# Fitting a minibinder to a CheW-like domain

The target is a CheW-like domain-containing protein from Sporosarcina: MNLSEKEVAGQNIFEFVEFRVGANHFGIRISQVREIIEPLPVTVIPHAPNFVKGIIQLRGDVLPLIDLKSIVGQAELENEMDNKYIVVEFGQMTAALEVSDVMQIDRINELDIESANDLYVADELPVSGVIKRSNEMILLVDFEEMIQGRFYE

The starting design is a minibinder of 90 residues: PEYETVEEVIEAFERLLEEPDAADEEAEELIEAVRRFEDDPRVRGAVADGVAMMEVIARQDVSREEKARRYRQALEWLRFLVRAARARHQ

The two are predicted to dock like this:
Amino acid sequence: MNLSEKEVAGQNIFEFVEFRVGANHFGIRISQVREIIEPLPVTVIPHAPNFVKGIIQLRGDVLPLIDLKSIVGQAELENEMDNKYIVVEFGQMTAALEVSDVMQIDRINELDIESANDLYVADELPVSGVIKRSNEMILLVDFEEMIQGRFYE
Amino acid sequence: PEYETVEEVIEAFERLLEEPDAADEEAEELIEAVRRFEDDPRVRGAVADGVAMMEVIARQDVSREEKARRYRQALEWLRFLVRAARARHQ
């Protein structure tokens, strides 16, 4: 029994939800994902920062709706009928991310996650890591850092 | 009415939500106190987001306990967004 090896592998395994915003692929830790839902009515906020599209109500909970297409510069290329909302939780906060599509739940060894600082850190999109697979890259996002970086500008 | 920062309003709101006899009108007064900070460009966006969320909650026909829980969530968002906004302007 290589129980020690399995425990190390389990501790090194990063599970994430892969999703798409336009042509870009992203990942978010599955433990932060509460649910994936179809779009809901949005109450627009006139003076909100650009990446906050507005608020939604989900079973009474009032959540900000984050427009990731606006952050990556593809906000007006997608059909709203194709969109999904990923409801995420971090700390005591909850938000909805508007994405183009949800691809799959996937797993990777944490040692195979590359530093975002060295490869593809956009000025506007702070990422926590990069996963390279064959002919695509998956950008791992840190939602709190995204909000803070956006307000900096 | 005598708040110097939006953070002071947030703290007052949190204290109100701990009181078993808090009236809806008192919560609405604190929402307006938060709104007054929309004139401060350093926190305008955060304040606008928080007020929008709390106004939706104020109109919900739910128990006092459930409304308080939802207000606490909105206040956590407001506190986070205000902190982020202030870090940007240091």
């Amino acid at each position: 029994m290589n129980l020690s090896e399995k425990e190390v592998a389990g501790q090194n395994i990063f599970e994430f939800v892969e999703f798409r915003v336009g042509a870009n692929h992203f990942g978010i830790r599955i433990s932060q994902v509460r649910e994936i839902i179809e779009p809901l009515p949005v109450t627009v906020i006139p003076h909100a920062p650009n990446f906050v599209k507005g608020i939604i109500q989900l079973r009474g909970d009032v959540l900000p709706l984050i427009d990731l297409k606006s952050i990556v510069g593809q906000a007006e290329l997608e059909n709203e009928m194709d969109n999904k909302y990923i409801v995420v939780e971090f700390g005591q906060m909850t938000a909805a991310l508007e994405v183009s599509d949800v691809m799959q739940i996937d797993r990777i060894n944490e040692l195979d996650i590359e530093s975002a600082n060295d490869l593809y850190v956009a000025d506007e999109l702070p990422v926590s890591g990069v996963i390279k697979r064959s002919n695509e890259m998956i950008l791992l996002v840190d939602f709190e850092e995204m909000i803070q970086g956006r307000f900096y500008e | 009415p005598e708040y110097e920062t939006v953070e002071e309003v947030i703290e007052a709101f949190e204290r109100l939500l701990e009181e078993p006899d808090a009236a809806d009108e008192e919560a609405e007064e604190l929402i307006e106190a938060v709104r007054r900070f929309e004139d401060d460009p350093r926190v305008r966006g955060a304040v606008a987001d928080g007020v929008a969320m709390m106004e939706v909650i104020a109109r919900q026909d739910v128990s006092r306990e459930e409304k308080a829980r939802r207000y606490r969530q909105a206040l956590e968002w407001l506190r986070f967004l205000v902190r982020a906004a202030r870090a940007r302007h240091q």

The site combines target strand residues, including Q57, D61, V62, P64, M93 and T94, with loops around P49 and G60 and a patch at I147 and F151. The binder faces it with helices 3 and 4. Every structure and outcome here is computed, not measured. Each candidate is compared with its parent, the best design up to that point, and substitutions always refer to the binder.

## Helix 3 and the target strand around V62

What follows from M53N with A85L? M53 rests against target I55 and V62, while A85, on helix 4, has no steady partner. The candidate is a far poorer predicted binder and is dropped. It has no reliable pose, but a short, polar asparagine probably covers these aliphatic side chains less well than methionine.

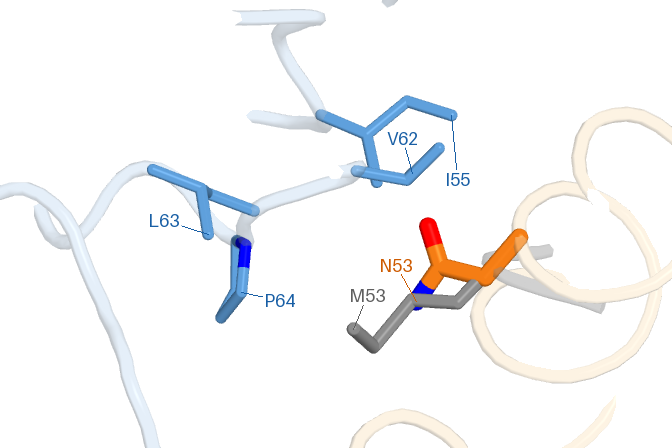
M53N beside target I55, V62, L63 and P64, with the old side chain gray, the new one orange and target residues blue. These views use one predicted model apiece and draw its polar contacts as dashes; the text goes by what most predictions agree on, which may be fewer bonds.

How do I57V and Q60N fare together? Binder I57 touches target V62, and Q60, in the following loop, hydrogen-bonds to target Q57 and the backbone of target G60. The pair gives a poorer predicted binder, whose placement is uncertain. Both side chains lose a carbon, so either may fall short of its partners.

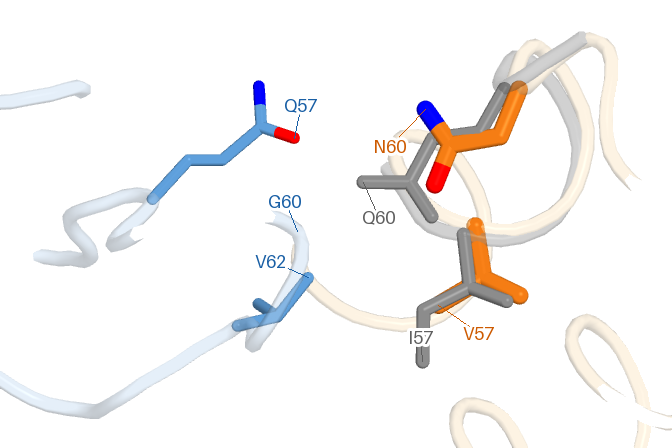
Q60N and I57V near target Q57, G60 and V62.

What if Q60N accompanies M53F? This alters both the loop's hydrogen-bonding residue and the methionine on target I55 and V62. A far poorer predicted binder results, again without a dependable pose. A rigid ring may not fit where a flexible chain does, though Q60N could share the blame.

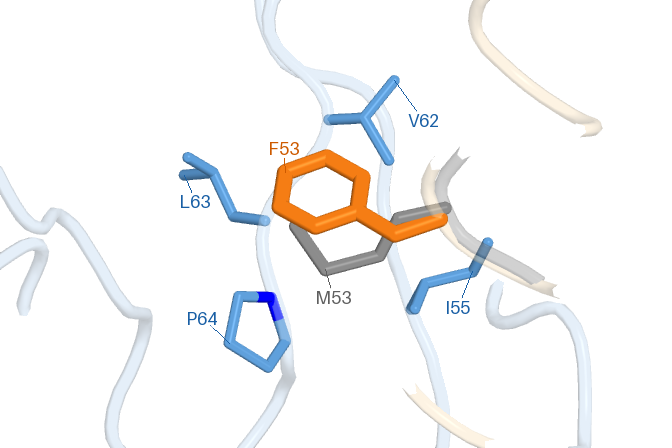
M53F laid onto the parent's pose, with target I55, V62, L63 and P64.

What about A48L with M53K? A48 only grazes target I45, and M53 lies on target I55 and V62. This is a far poorer predicted binder, so the starting design remains the parent. The model cannot place it firmly; burying lysine's charge against nonpolar residues is a plausible cost. Polar, aromatic and charged replacements all point toward keeping M53, although none is tested alone.

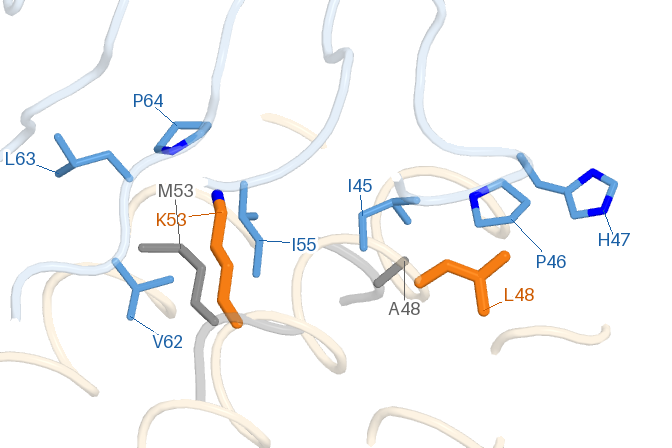
M53K and A48L with target I45, H47, I55, V62 and P64.

## Helix 4, from target F151 to T94

What do A87E and R88A do at the end of helix 4? A87 has no lasting target contact, and R88 leans on target F151. The candidate is a far better predicted binder and becomes the parent.

E87 brushes target R150 and F151, while A88 has no steady contact. Elsewhere, binder R44 meets target H47, and binder W77 gains target I66 but loses T94 and A95. Trading a positive charge for a negative one near target R150 may help, but no salt bridge appears, and these contacts do not explain so large a gain.

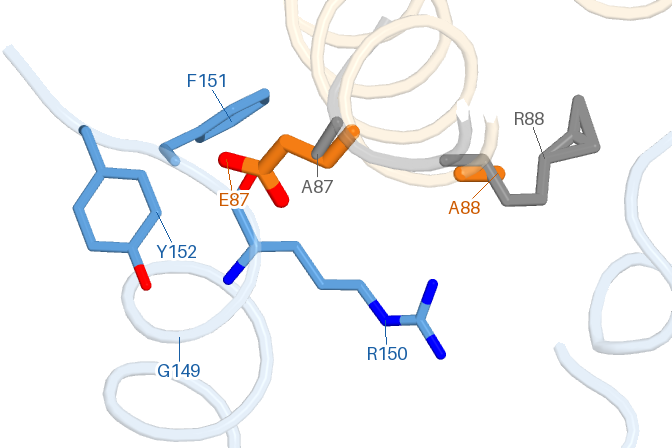
R88A and A87E near target R150 and F151, with the old binder laid onto the new pose.

Does Q73N alone change anything? Q73, in the middle of helix 4, only skims target D61, Q92 and T94. The substitution makes a better predicted binder and is carried forward.

N73 hydrogen-bonds to the backbone of target V62 and T94 and sits against T94. Binder W77 also recovers its own bond to the T94 backbone and its contact with target A95. The shorter amide seems to have the right reach for these strands, and it has less flexibility to give up on binding.

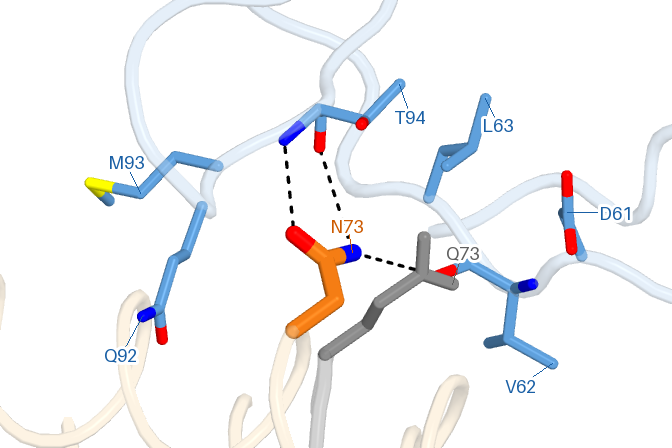
Q73N among target D61, V62, Q92 and T94.

## Helix 3 near target P49 and Q57

How does the design respond to A46P with V56A? A46 lightly touches target P49, and V56 lies against target Q57 and V62. It becomes a far poorer predicted binder, and the parent stays.

P46 has no steady contact, A56 hardly reaches valine's partners, and binder W77 loses target I147. Alanine probably leaves a gap, while proline, lacking a backbone NH, may disturb the helix.

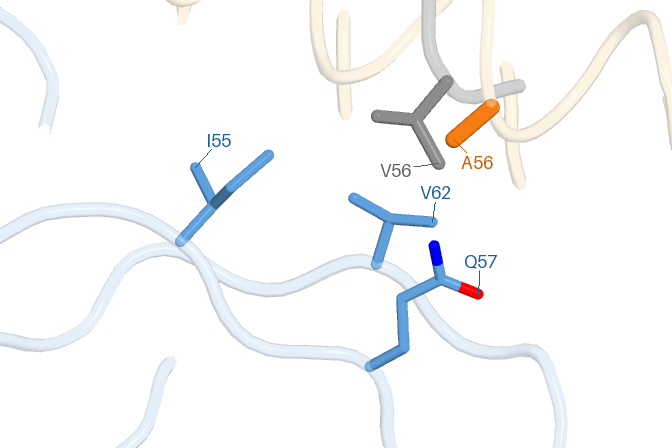
V56A facing target I55, Q57 and V62.

And if A46P is paired with E2P? E2 sits in an N-terminal loop with no steady target contact, and A46 is again the residue skimming target P49. The outcome is a poorer predicted binder, which is set aside.

P2 finds no partner, P46 grazes target N50, and binder W77 again loses target I147. The shared proline may shift the helices. The larger drop with V56A suggests that valine matters too, though the comparison does not isolate it.

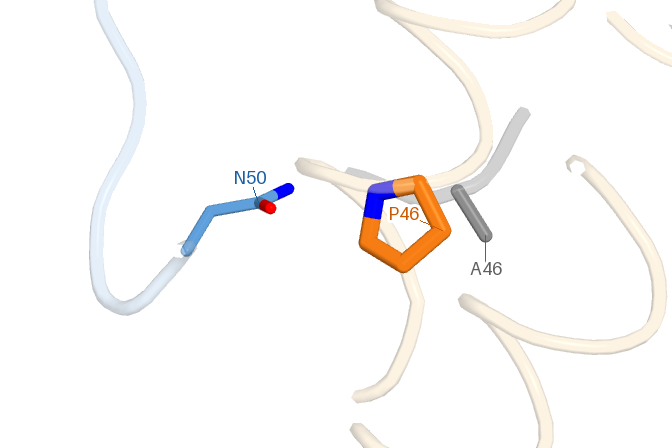
A46P next to target N50.

## Across the helix pair, from target I147 to D61

What is the effect of F80D with R83N? On helix 4, F80 contacts target F51 and I147, while R83 just reaches target Y152. The candidate is a far poorer predicted binder and is discarded. No trustworthy pose emerges, but aspartate would likely pay heavily for shedding water beside this hydrophobic patch.

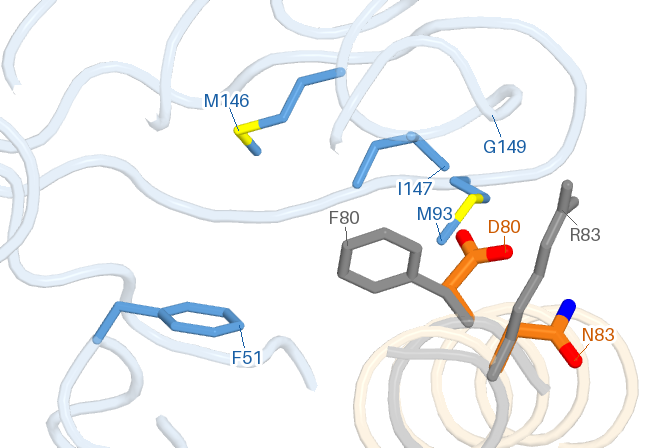
F80D and R83N laid onto the parent's pose, with target F51, M93, M146 and I147.

What does F80L do by itself? It replaces the same ring on target F51 and I147. The result is neither a better nor a poorer predicted binder, and the parent is kept.

L80 contacts target I147 and F151, and binder W77 picks up target F143. An aromatic ring appears unnecessary here, since another nonpolar side chain serves about equally.

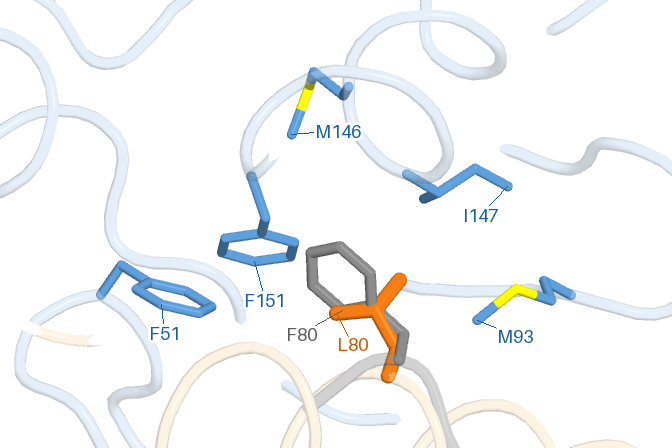
F80L among target F51, M93, I147 and F151.

Where do R70T and E87S lead? R70 lies on target G60, hydrogen-bonds to its backbone and forms a salt bridge with target D61. E87 has no steady contact in this parent. They lead to a poorer predicted binder, so neither is retained.

T70 only grazes target G60 and D61, and S87 brushes target F151. Threonine lacks arginine's length and charge, so the lost polar contacts are the likelier cause.

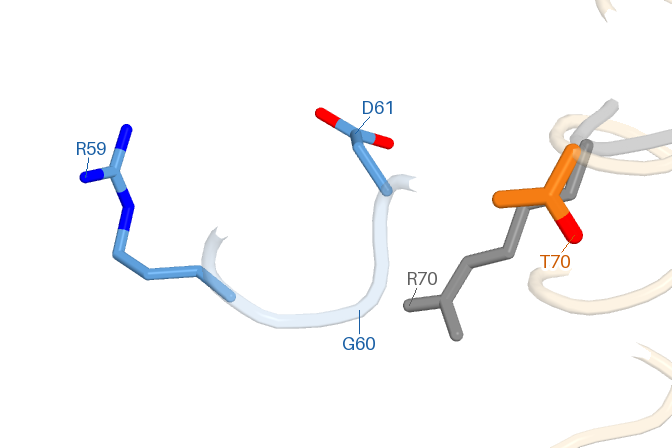
R70T beside target R59, G60 and D61.

How do A52S and L81R compare with the parent? A52, on helix 3, meets target I45, and L81, on helix 4, covers target F51 and V52. Together they make a far poorer predicted binder, with no convincing pose. Both put polar groups on nonpolar surface, and the large, charged arginine is plausibly the harder to accommodate.

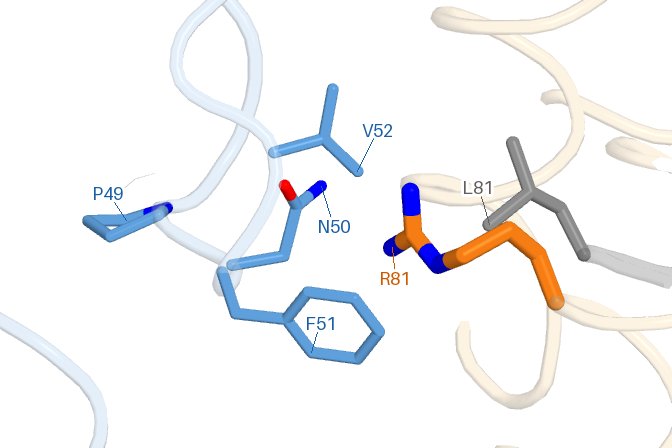
L81R near target P49, N50, F51 and V52.

What happens with G45A and R69N? G45, on helix 3, skims target H47, A48 and P49, while R69, on helix 4, forms a salt bridge with target D61. The candidate is a poorer predicted binder and goes no further.

A45 settles against target P49, but N69 has no steady partner, and binder N73 loses its bond to the target V62 backbone. The missing salt bridge may outweigh the added packing, or the new methyl group may nudge the binder out of position.

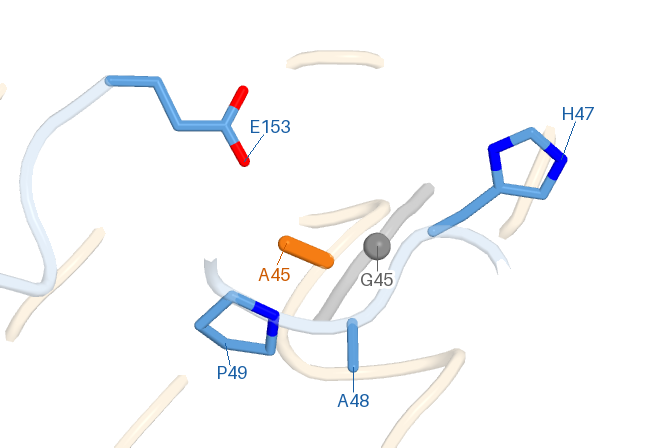
G45A against target H47, A48 and P49.

What comes of I57V with W77Y? Binder I57 rests on target V62. W77 spans target P64, I66, M93, A95 and I147 and hydrogen-bonds to the backbone of target T94. A far poorer predicted binder comes out, and the parent stands.

The pose is unresolved, but tyrosine probably cannot reproduce both the breadth of the indole ring and the placement of its NH. I57V appeared earlier in a smaller decline, which casts suspicion on W77Y without isolating it.

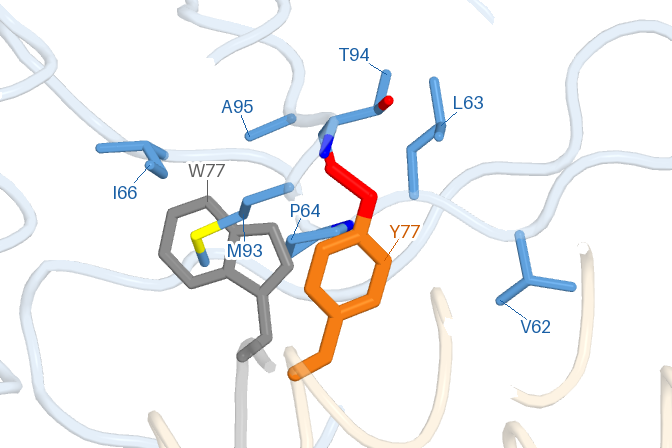
W77Y amid target P64, I66, M93, T94 and A95.

## The target surface around V52 and M93

How do D49L and E76S affect the design? D49, on helix 3, makes only glancing contact with target I45, V52, G54 and I55. E76, on helix 4, lies against target M93. The pair yields a better predicted binder, which becomes the parent.

L49 packs against target V52 and P64, and S76 meets target Q92. Binder W77 and F80 gain target F90 and M93, respectively, while losing I66 and F51. Both substitutions remove negative charge from beside nonpolar side chains, which probably makes burial easier, and leucine adds hydrophobic contact. Their shares cannot be separated.

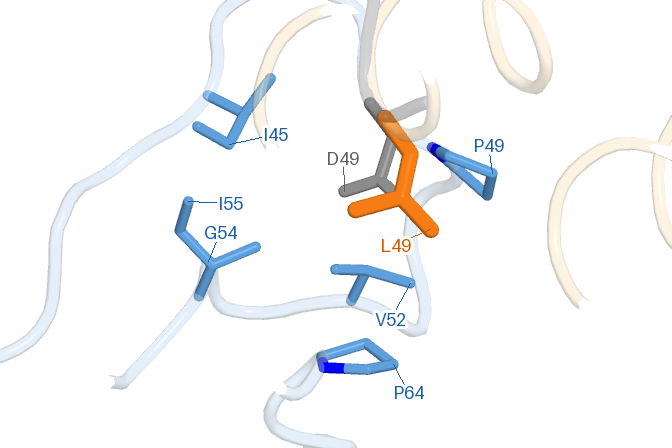
D49L with target I45, V52, I55 and P64.

What results from L49F with F80A? L49 sits on target V52 and P64, and F80 on target M93 and I147. The candidate is about as good a predicted binder as its parent, which is kept.

F49 extends the contact to target I45, G54 and I55, whereas A80 scarcely reaches target M93 and I147. A gain at one position may offset a loss at the other, or both may simply tolerate nonpolar residues of different sizes.

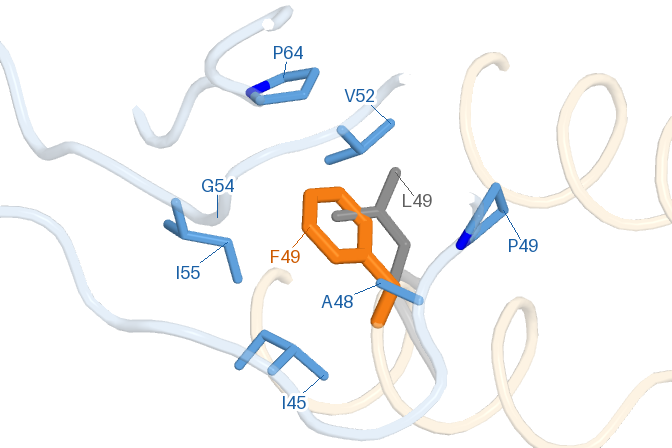
L49F among target I45, V52, G54, I55 and P64.

## What this target asks of a binder

The best design carries D49L, Q73N, E76S, A87E and R88A. It is a far better predicted binder than the starting design, with a confidently modelled interface: PEYETVEEVIEAFERLLEEPDAADEEAEELIEAVRRFEDDPRVRGAVALGVAMMEVIARQDVSREEKARRYRNALSWLRFLVRAAREAHQ

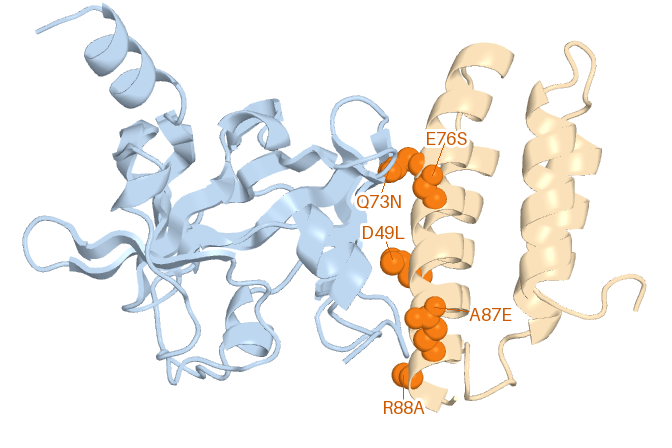
The final complex, with the target pale blue, the binder pale orange and side chains that differ from the start as orange spheres.

The predictions favor a hydrophobic center. On helix 3, binder M53, V56 and I57 gather around target V62, A52 meets target I45, and leucine or possibly phenylalanine at 49 covers target V52 and P64. On helix 4, W77 lies across target P64, F90, M93 and A95 while bonding to the T94 backbone, and L81 covers target F51. Position 80 accepts phenylalanine or leucine, and alanine at least alongside F49.

They also favor polar side chains of suitable reach: asparagine at 73 for the backbone of target V62 and T94, glutamine at 60 for target Q57 and G60, and arginines at 69 and 70 for target D61. Serine at 76 and the E87–A88 pair are favored too, for less certain reasons.

The models discourage charged or polar residues at binder positions 52, 53, 80 and 81, a ring at 53, proline at 46, and smaller side chains at 56, 57, 60, 69, 70 and 77. These warnings come from paired substitutions, so each is tentative, and the clearest single predicted gain is Q73N.